Reading the interface between a minibinder and a MarR regulator

The surface this binder covers is mostly helical and nonpolar, rich in alanine, leucine and phenylalanine, with some loop residues and scattered charges. It belongs to a MarR family DNA-binding transcriptional regulator from Micropruina, and the 80-residue minibinder meets it with two helices.

Target sequence: MSIDENFHSPVRFAIMASLVSVDKAEFAFVRDAIEVSDSVLSKQATALEAVGYLQIIKGHVGRRPRTWFALTPQGRAAFAAHLEALRSLAEAAAHYAAGPS

Starting binder: MKKRKKRERKRERKRLRKELRRILRIAFRDLRGFYKLRKEFTEGNGKDPKEFPKELARILTRMLAFFEEFMELFEKLFEA

Predicted starting complex, target first:
Amino acid sequence: MSIDENFHSPVRFAIMASLVSVDKAEFAFVRDAIEVSDSVLSKQATALEAVGYLQIIKGHVGRRPRTWFALTPQGRAAFAAHLEALRSLAEAAAHYAAGPS
Amino acid sequence: MKKRKKRERKRERKRLRKELRRILRIAFRDLRGFYKLRKEFTEGNGKDPKEFPKELARILTRMLAFFEEFMELFEKLFEA
Repeated sequence: MSIDENFHSPVRFAIMASLVSVDKAEFAFVRDAIEVSDSVLSKQATALEAVGYLQIIKGHVGRRPRTWFALTPQGRAAFAAHLEALRSLAEAAAHYAAGPS
Repeated sequence: MKKRKKRERKRERKRLRKELRRILRIAFRDLRGFYKLRKEFTEGNGKDPKEFPKELARILTRMLAFFEEFMELFEKLFEA
């Protein structure tokens, strides 16, 4: 069973789980939803961007700069595979615990 | 009126944030528990081999359910 180490951080896991449900979300929205500081969110998002799972999108609302996060197709696939691997592991563990029938 | 609808949405968002916070803290507890359990197993740390599959199944099943709920609540909050 292959477990992607990029998701070991609870904060990284929460970022991925947040963004999988939407096309993109603003920095402040994600920060508030997962209850982390600006610096913690920025560091963890940068780490996910470095491995190609997350895109940091710079833009503007009117003339004010804004930052959004979106999962890349690679990141979406990697997180979906990670969740499926965990689900399969849970099923296998439950089967083993119940004993062979 | 528009003020009444705005208040209703604000209360709904506040309720969703409170529930999201609750679910996230439980999910984080279980995620940390999973990684601790995996580390204990790979290091040969004194756990009963028959107990490991039971604990793993319980923690993962619960963790995944809480994260599924988190994803649903996050989407609702995002759209609220």

All structures here are computed, and the effect of each swap is inferred from the predicted interface rather than measured. Swaps are always made in the binder, and each round is built on and compared with the running best.

Problem: Binder K54 rests against target A97. What is the predicted consequence of K54→G for binding?

Solution: Essentially unaltered binding, so the swap is not kept. Glycine only grazes A97, suggesting that the lysine contact contributes little.

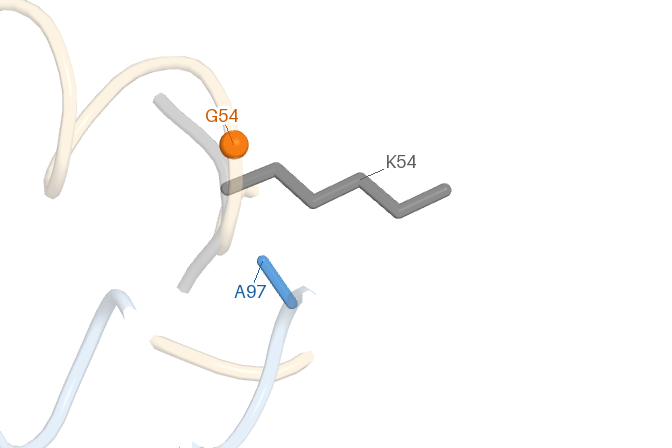
K54→G beside target A97, with the old side chain gray, the new one orange and the target's residues blue. Only one of the repeated predictions is pictured each time, with dashes for its possible hydrogen bonds; the text follows the consensus of the predictions, so the two can differ.

Problem: Binder Y35 lies against target H8, K54 meets target A97, and E68 forms a salt bridge with target R87. Does Y35→R/K54→V/E68→K help or hurt?

Solution: It hurts predicted binding badly. R35 and V54 keep the old partners, but K68 has no stable contact. Placing a positive charge near target R87 is a plausible cause, though this round cannot separate the swaps.

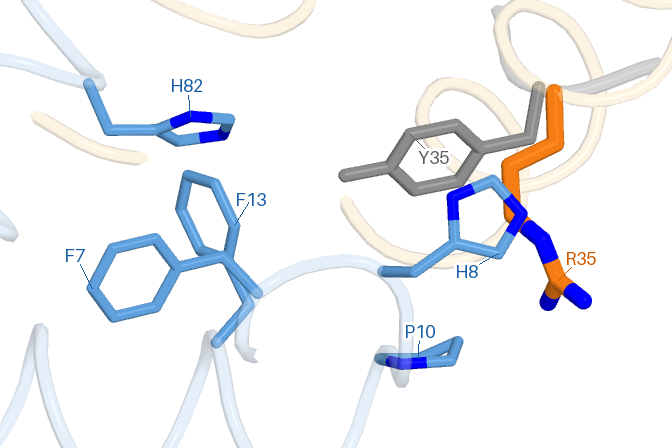
Y35→R with target F7, H8, P10, F13 and H82.

Problem: Binder P49, in the second helix, has no lasting contact with the target. What does P49→K do to the modelled strength of the complex?

Solution: Nothing notable, and the running best stands. The lysine finds no partner either, and binder K54 loses touch with target A97 at no apparent cost.

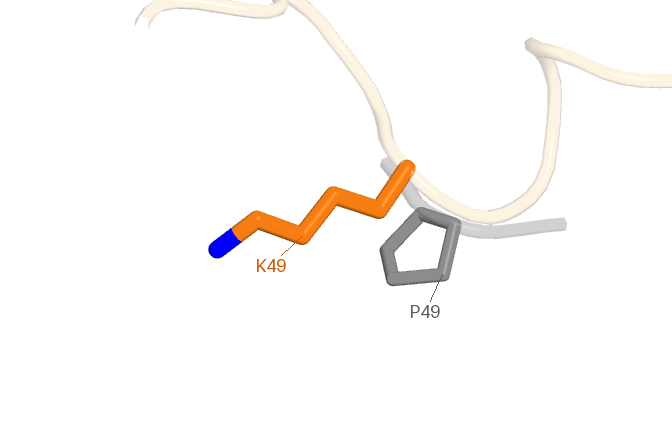
P49→K, with no target residue near enough to draw.

Problem: Binder F28 covers target P10 and A14, L31 meets target P10 and F13, and A57 sits against target A93 and A94. Does F28→K/L31→K/A57→E make a weaker binder?

Solution: Yes, it is predicted to be far weaker, and the binder cannot be placed reliably. Introducing charges at all these nonpolar contacts is probably too costly.

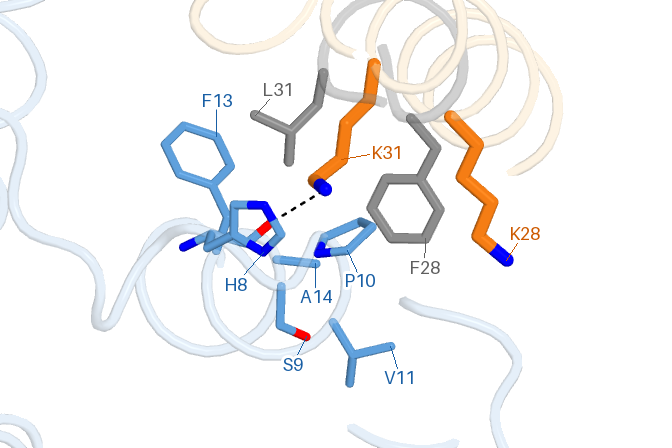
F28→K/L31→K near target H8, P10, F13 and A14.

Problem: Binder R32 leans on target P10. Is R32→E worth synthesizing for tighter binding?

Solution: Probably not; predicted binding looks unchanged. Glutamate only brushes P10, and the tolerated charge reversal suggests a peripheral position.

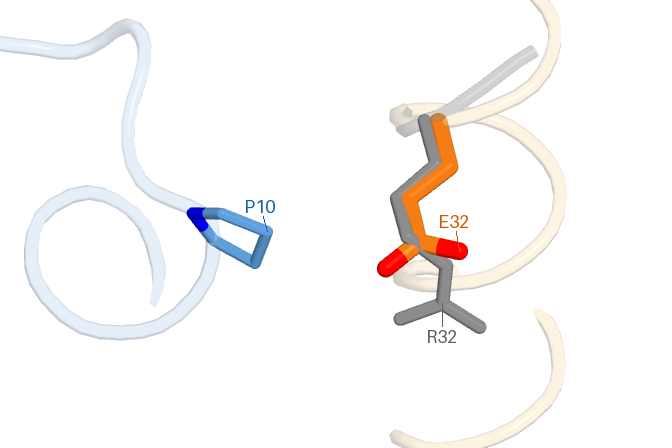
R32→E beside target P10.

Problem: Binder R21 forms a salt bridge with target E35, R32 touches target P10, and F70 lies over target A17 and S18. How would you summarise the effect of R21→N/R32→W/F70→M?

Solution: Greatly reduced binding in the prediction, with no dependable bound arrangement. Losing the salt bridge or the aromatic ring could matter, as could the bulk of tryptophan.

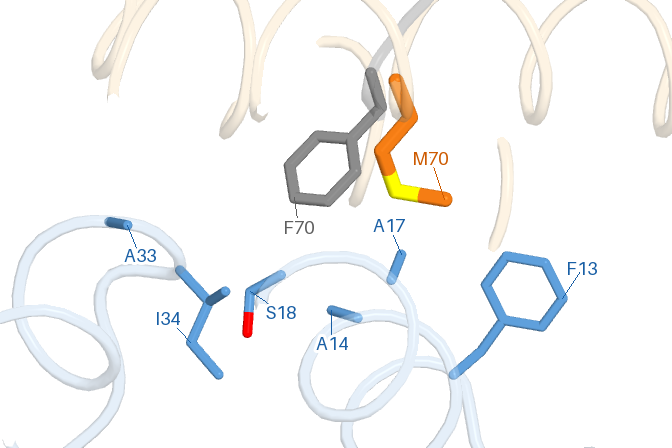
F70→M with target A14, A17, S18 and I34.

Problem: Binder L56 nestles against target L89 and A93. Does L56→K help or hurt?

Solution: It hurts computed binding severely. Lysine makes no lasting contact, and nearby binder P53 loses target A93 and A97. This nonpolar stretch of target helix probably offers nothing to compensate for burying a charge.

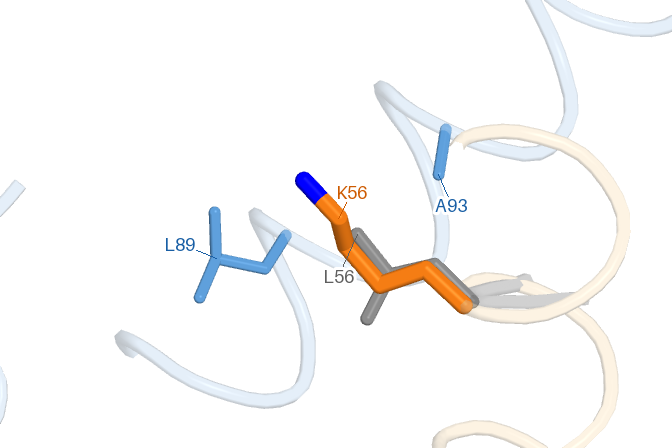
L56→K with target L89 and A93.

Problem: Binder R25 makes a salt bridge with target E35. What does R25→F do to the predicted strength of the complex?

Solution: Nothing notable, so arginine stays. Phenylalanine has no steady partner, while binder R38 gains a salt bridge with target E5. The original bridge may be dispensable, or the new one may offset its loss.

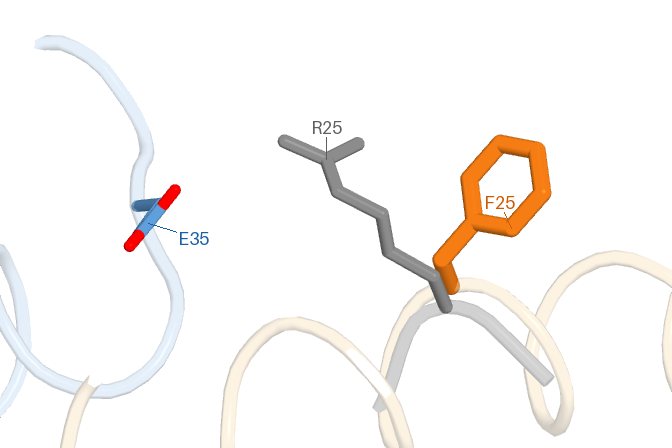
R25→F beside target E35.

Problem: Binder F74 sits among target S18, V22, F29 and A33. Might F74→L make this a weaker binder?

Solution: Yes, a much weaker one is predicted, with no trustworthy placement on the target. Leucine seems to suit this site poorly in the present design, but there are no reliable contacts to show why.

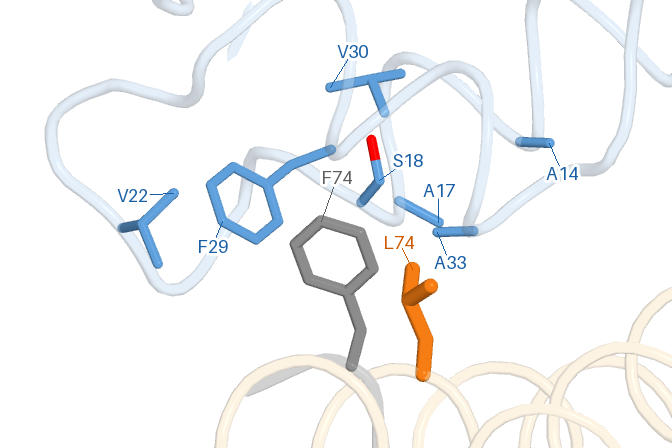
F74→L among target S18, V22, F29 and A33.

Problem: Binder F28 contacts target P10 and A14, L31 contacts target P10 and F13, and L77 rests on target F29. Is F28→M/L31→R/L77→Y worth making if the goal is tighter binding?

Solution: Yes, likely worth it. Predicted binding improves, and this variant replaces the starting design as the running best. M28 fits against target P10, F13 and A14, while R31 hydrogen-bonds to the backbone of target F7 and H8. Y77 keeps the contact with target F29 and hydrogen-bonds to its backbone. Adding polar bonds while preserving nonpolar packing may explain the gain, though no single swap can be credited.

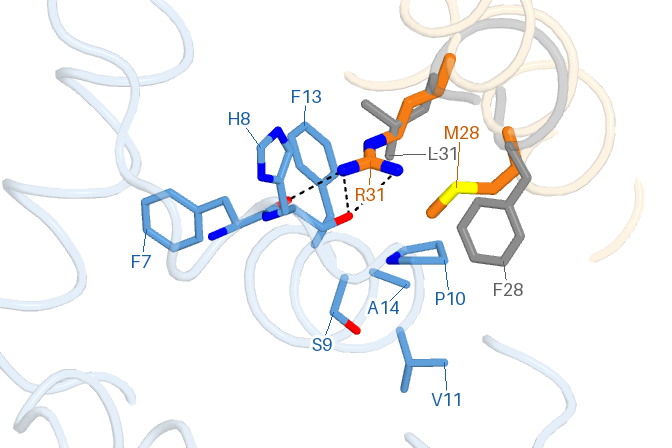
F28→M/L31→R with target F7, H8, P10, F13 and A14.

Problem: Binder L56 touches target L89 and A93, F70 covers target A17 and S18, and F78 meets target V22, K24, A25 and F29. What is the binding consequence of L56→E/F70→H/F78→H?

Solution: Sharply reduced binding is predicted, and the binder's position becomes uncertain. A charge at 56 echoes L56→K, and the smaller, more polar histidines may be poor substitutes for phenylalanine.

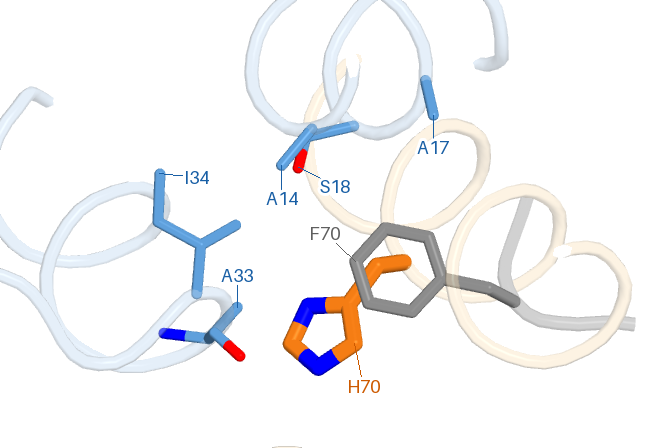
F70→H, laid onto the earlier design's pose, with target A14, A17, S18, A33 and I34.

Problem: In the running best, binder F74 touches target S18, V22, A25, V30 and A33. Does F74→V help or hurt?

Solution: It helps predicted binding and is carried forward. Valine settles against target V22 and F29. Binder L20 also reaches target F29, and R21 now lies against target D32 and A33, giving up its salt bridge and backbone hydrogen bond. The compact side chain may let the first helix settle differently. Leucine fares badly here before F28→M/L31→R/L77→Y is in place, so shape or the surrounding sequence probably matters as well as size.

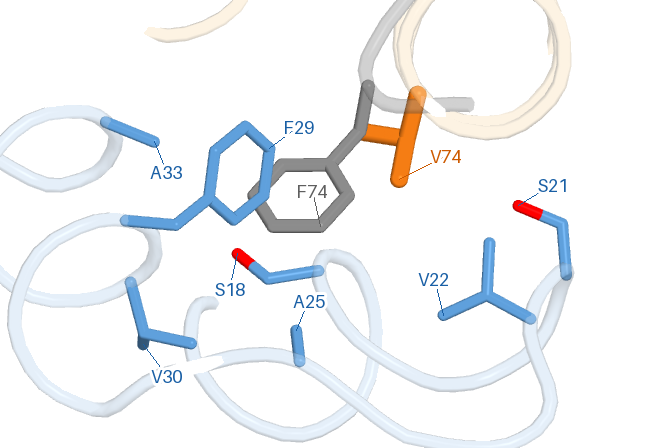
F74→V among target S18, V22, A25, F29 and A33.

Problem: Binder E75 only skims target S21 and V22. What does E75→A do to the computed strength of the complex?

Solution: Nothing notable, and the swap is set aside. Alanine skims the same loop residues, so the charge appears unimportant.

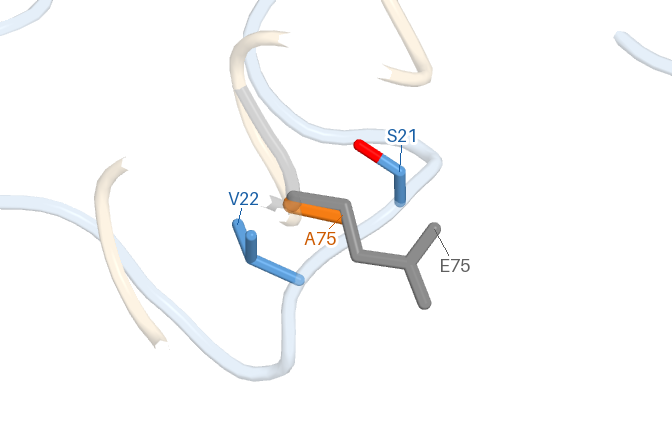
E75→A beside target S21 and V22.

Problem: Binder Y35 rests on target H8, F70 on target A17 and S18, and V74 on target V22 and F29. Would Y35→N/F70→L/V74→I weaken the binder?

Solution: Yes, by a wide predicted margin, and no convincing complex emerges. Removing the aromatic rings may leave gaps, or isoleucine may fit poorly. Every variant so far that replaces F70 fares badly, but each carries other swaps too.

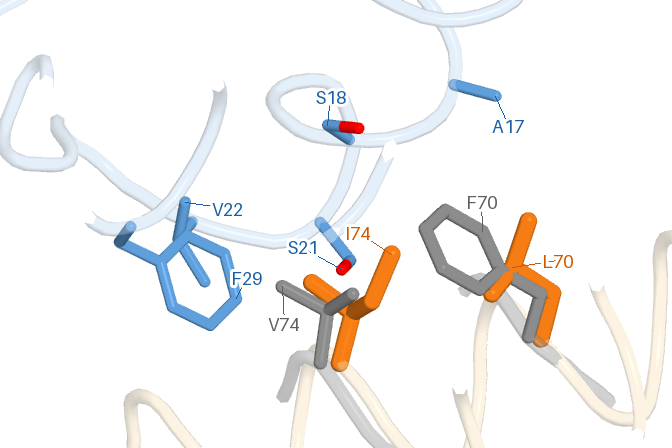
F70→L/V74→I, laid onto the earlier design's pose, with target A17, S18, S21, V22 and F29.

Problem: Binder R21 lies along target D32, A33 and E35, T61 grazes target A90, and Y77 meets target F29. Is R21→K/T61→S/Y77→F worth synthesizing for a tighter complex?

Solution: No, it is expected to bind far worse, with no reliable docking. All the swaps are chemically conservative, and the contacts do not explain so large a loss.

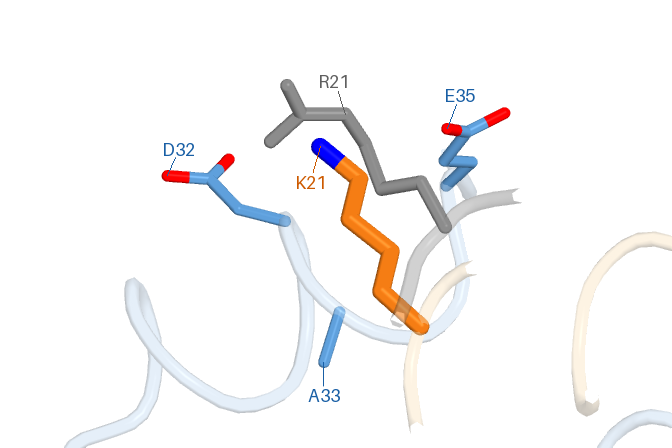
R21→K with target D32, A33 and E35.

Problem: Binder L24 touches target I34, A57 faces target A93 and A94, and F67 covers target F13 and A17. How does binding respond to L24→F/A57→Y/F67→V?

Solution: Modelled binding is greatly reduced. F24 adds target A14 and Y57 keeps its alanine partners, but V67 loses target A17, and binder R21 loses target D32 and A33. Tyrosine may crowd a close approach between helices while valine leaves a gap.

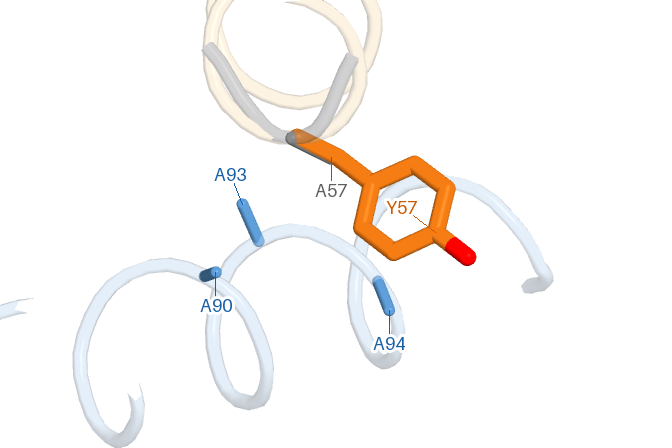
A57→Y facing target A90, A93 and A94.

Problem: Binder R21 contacts target D32, A33 and E35, P53 meets target Y96 and A97, and L64 lies on target L86 and R87. Does R21→M/P53→Y/L64→Y help or hurt?

Solution: It hurts predicted binding heavily, leaving the bound arrangement unresolved. The tyrosines may be too bulky against the target helix, and losing arginine beside acidic residues may contribute.

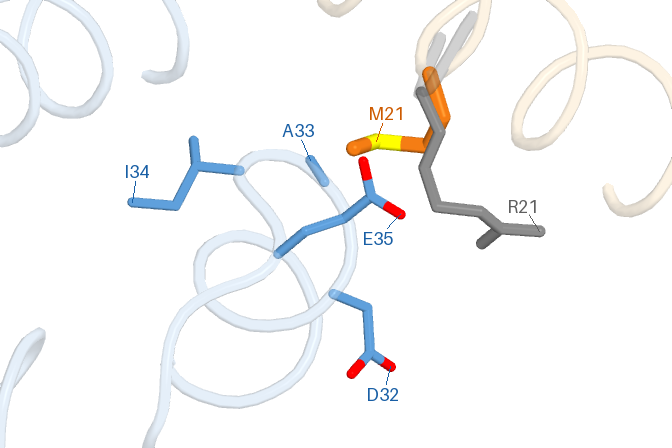
R21→M, laid onto the earlier design's pose, with target D32, A33, I34 and E35.

The overall best design carries F28→M/L31→R/F74→V/L77→Y. It is predicted to bind far better than the start, with a confidently modelled interface.

Final binder: MKKRKKRERKRERKRLRKELRRILRIAMRDRRGFYKLRKEFTEGNGKDPKEFPKELARILTRMLAFFEEFMELVEKYFEA

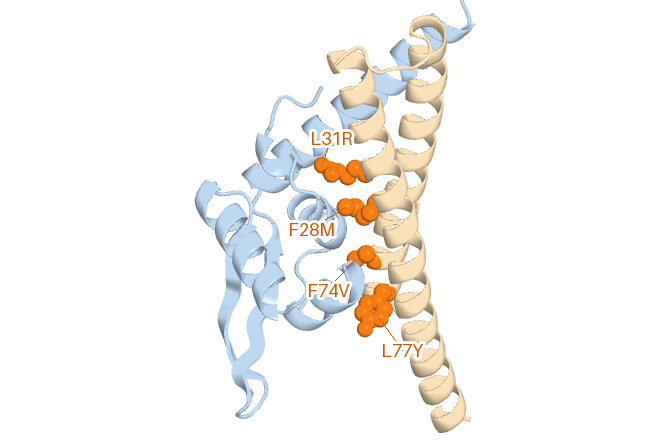
The whole final complex, with the target pale blue, the binder pale orange and the side chains that differ from the start as orange spheres.

The predictions favor a broad nonpolar face on the binder. P53, L56, A57, L60 and L64 follow the target helix from L86 to A97, with the clearest evidence for keeping position 56 hydrophobic. F67, F70, M71 and F78 cover the target region from F13 to F29, and the variants that replace these rings all fare badly, though always alongside other swaps. Valine is favored at 74 in the company of a flexible methionine at 28, an arginine at 31 that reaches the target backbone, and a tyrosine at 77 against target F29. Arginine at 21 seems prudent to retain, although it is never tested alone.

Binder positions 25, 32, 49, 54 and 75 each tolerate the single swap tried, without gain. The predictions argue against lysine at 56 and against leucine at 74 in the starting design. More tentatively, they favor avoiding a positive charge at 68, bulky rings at 53, 57 and 64, and charges that land on nonpolar target surface with no polar partner.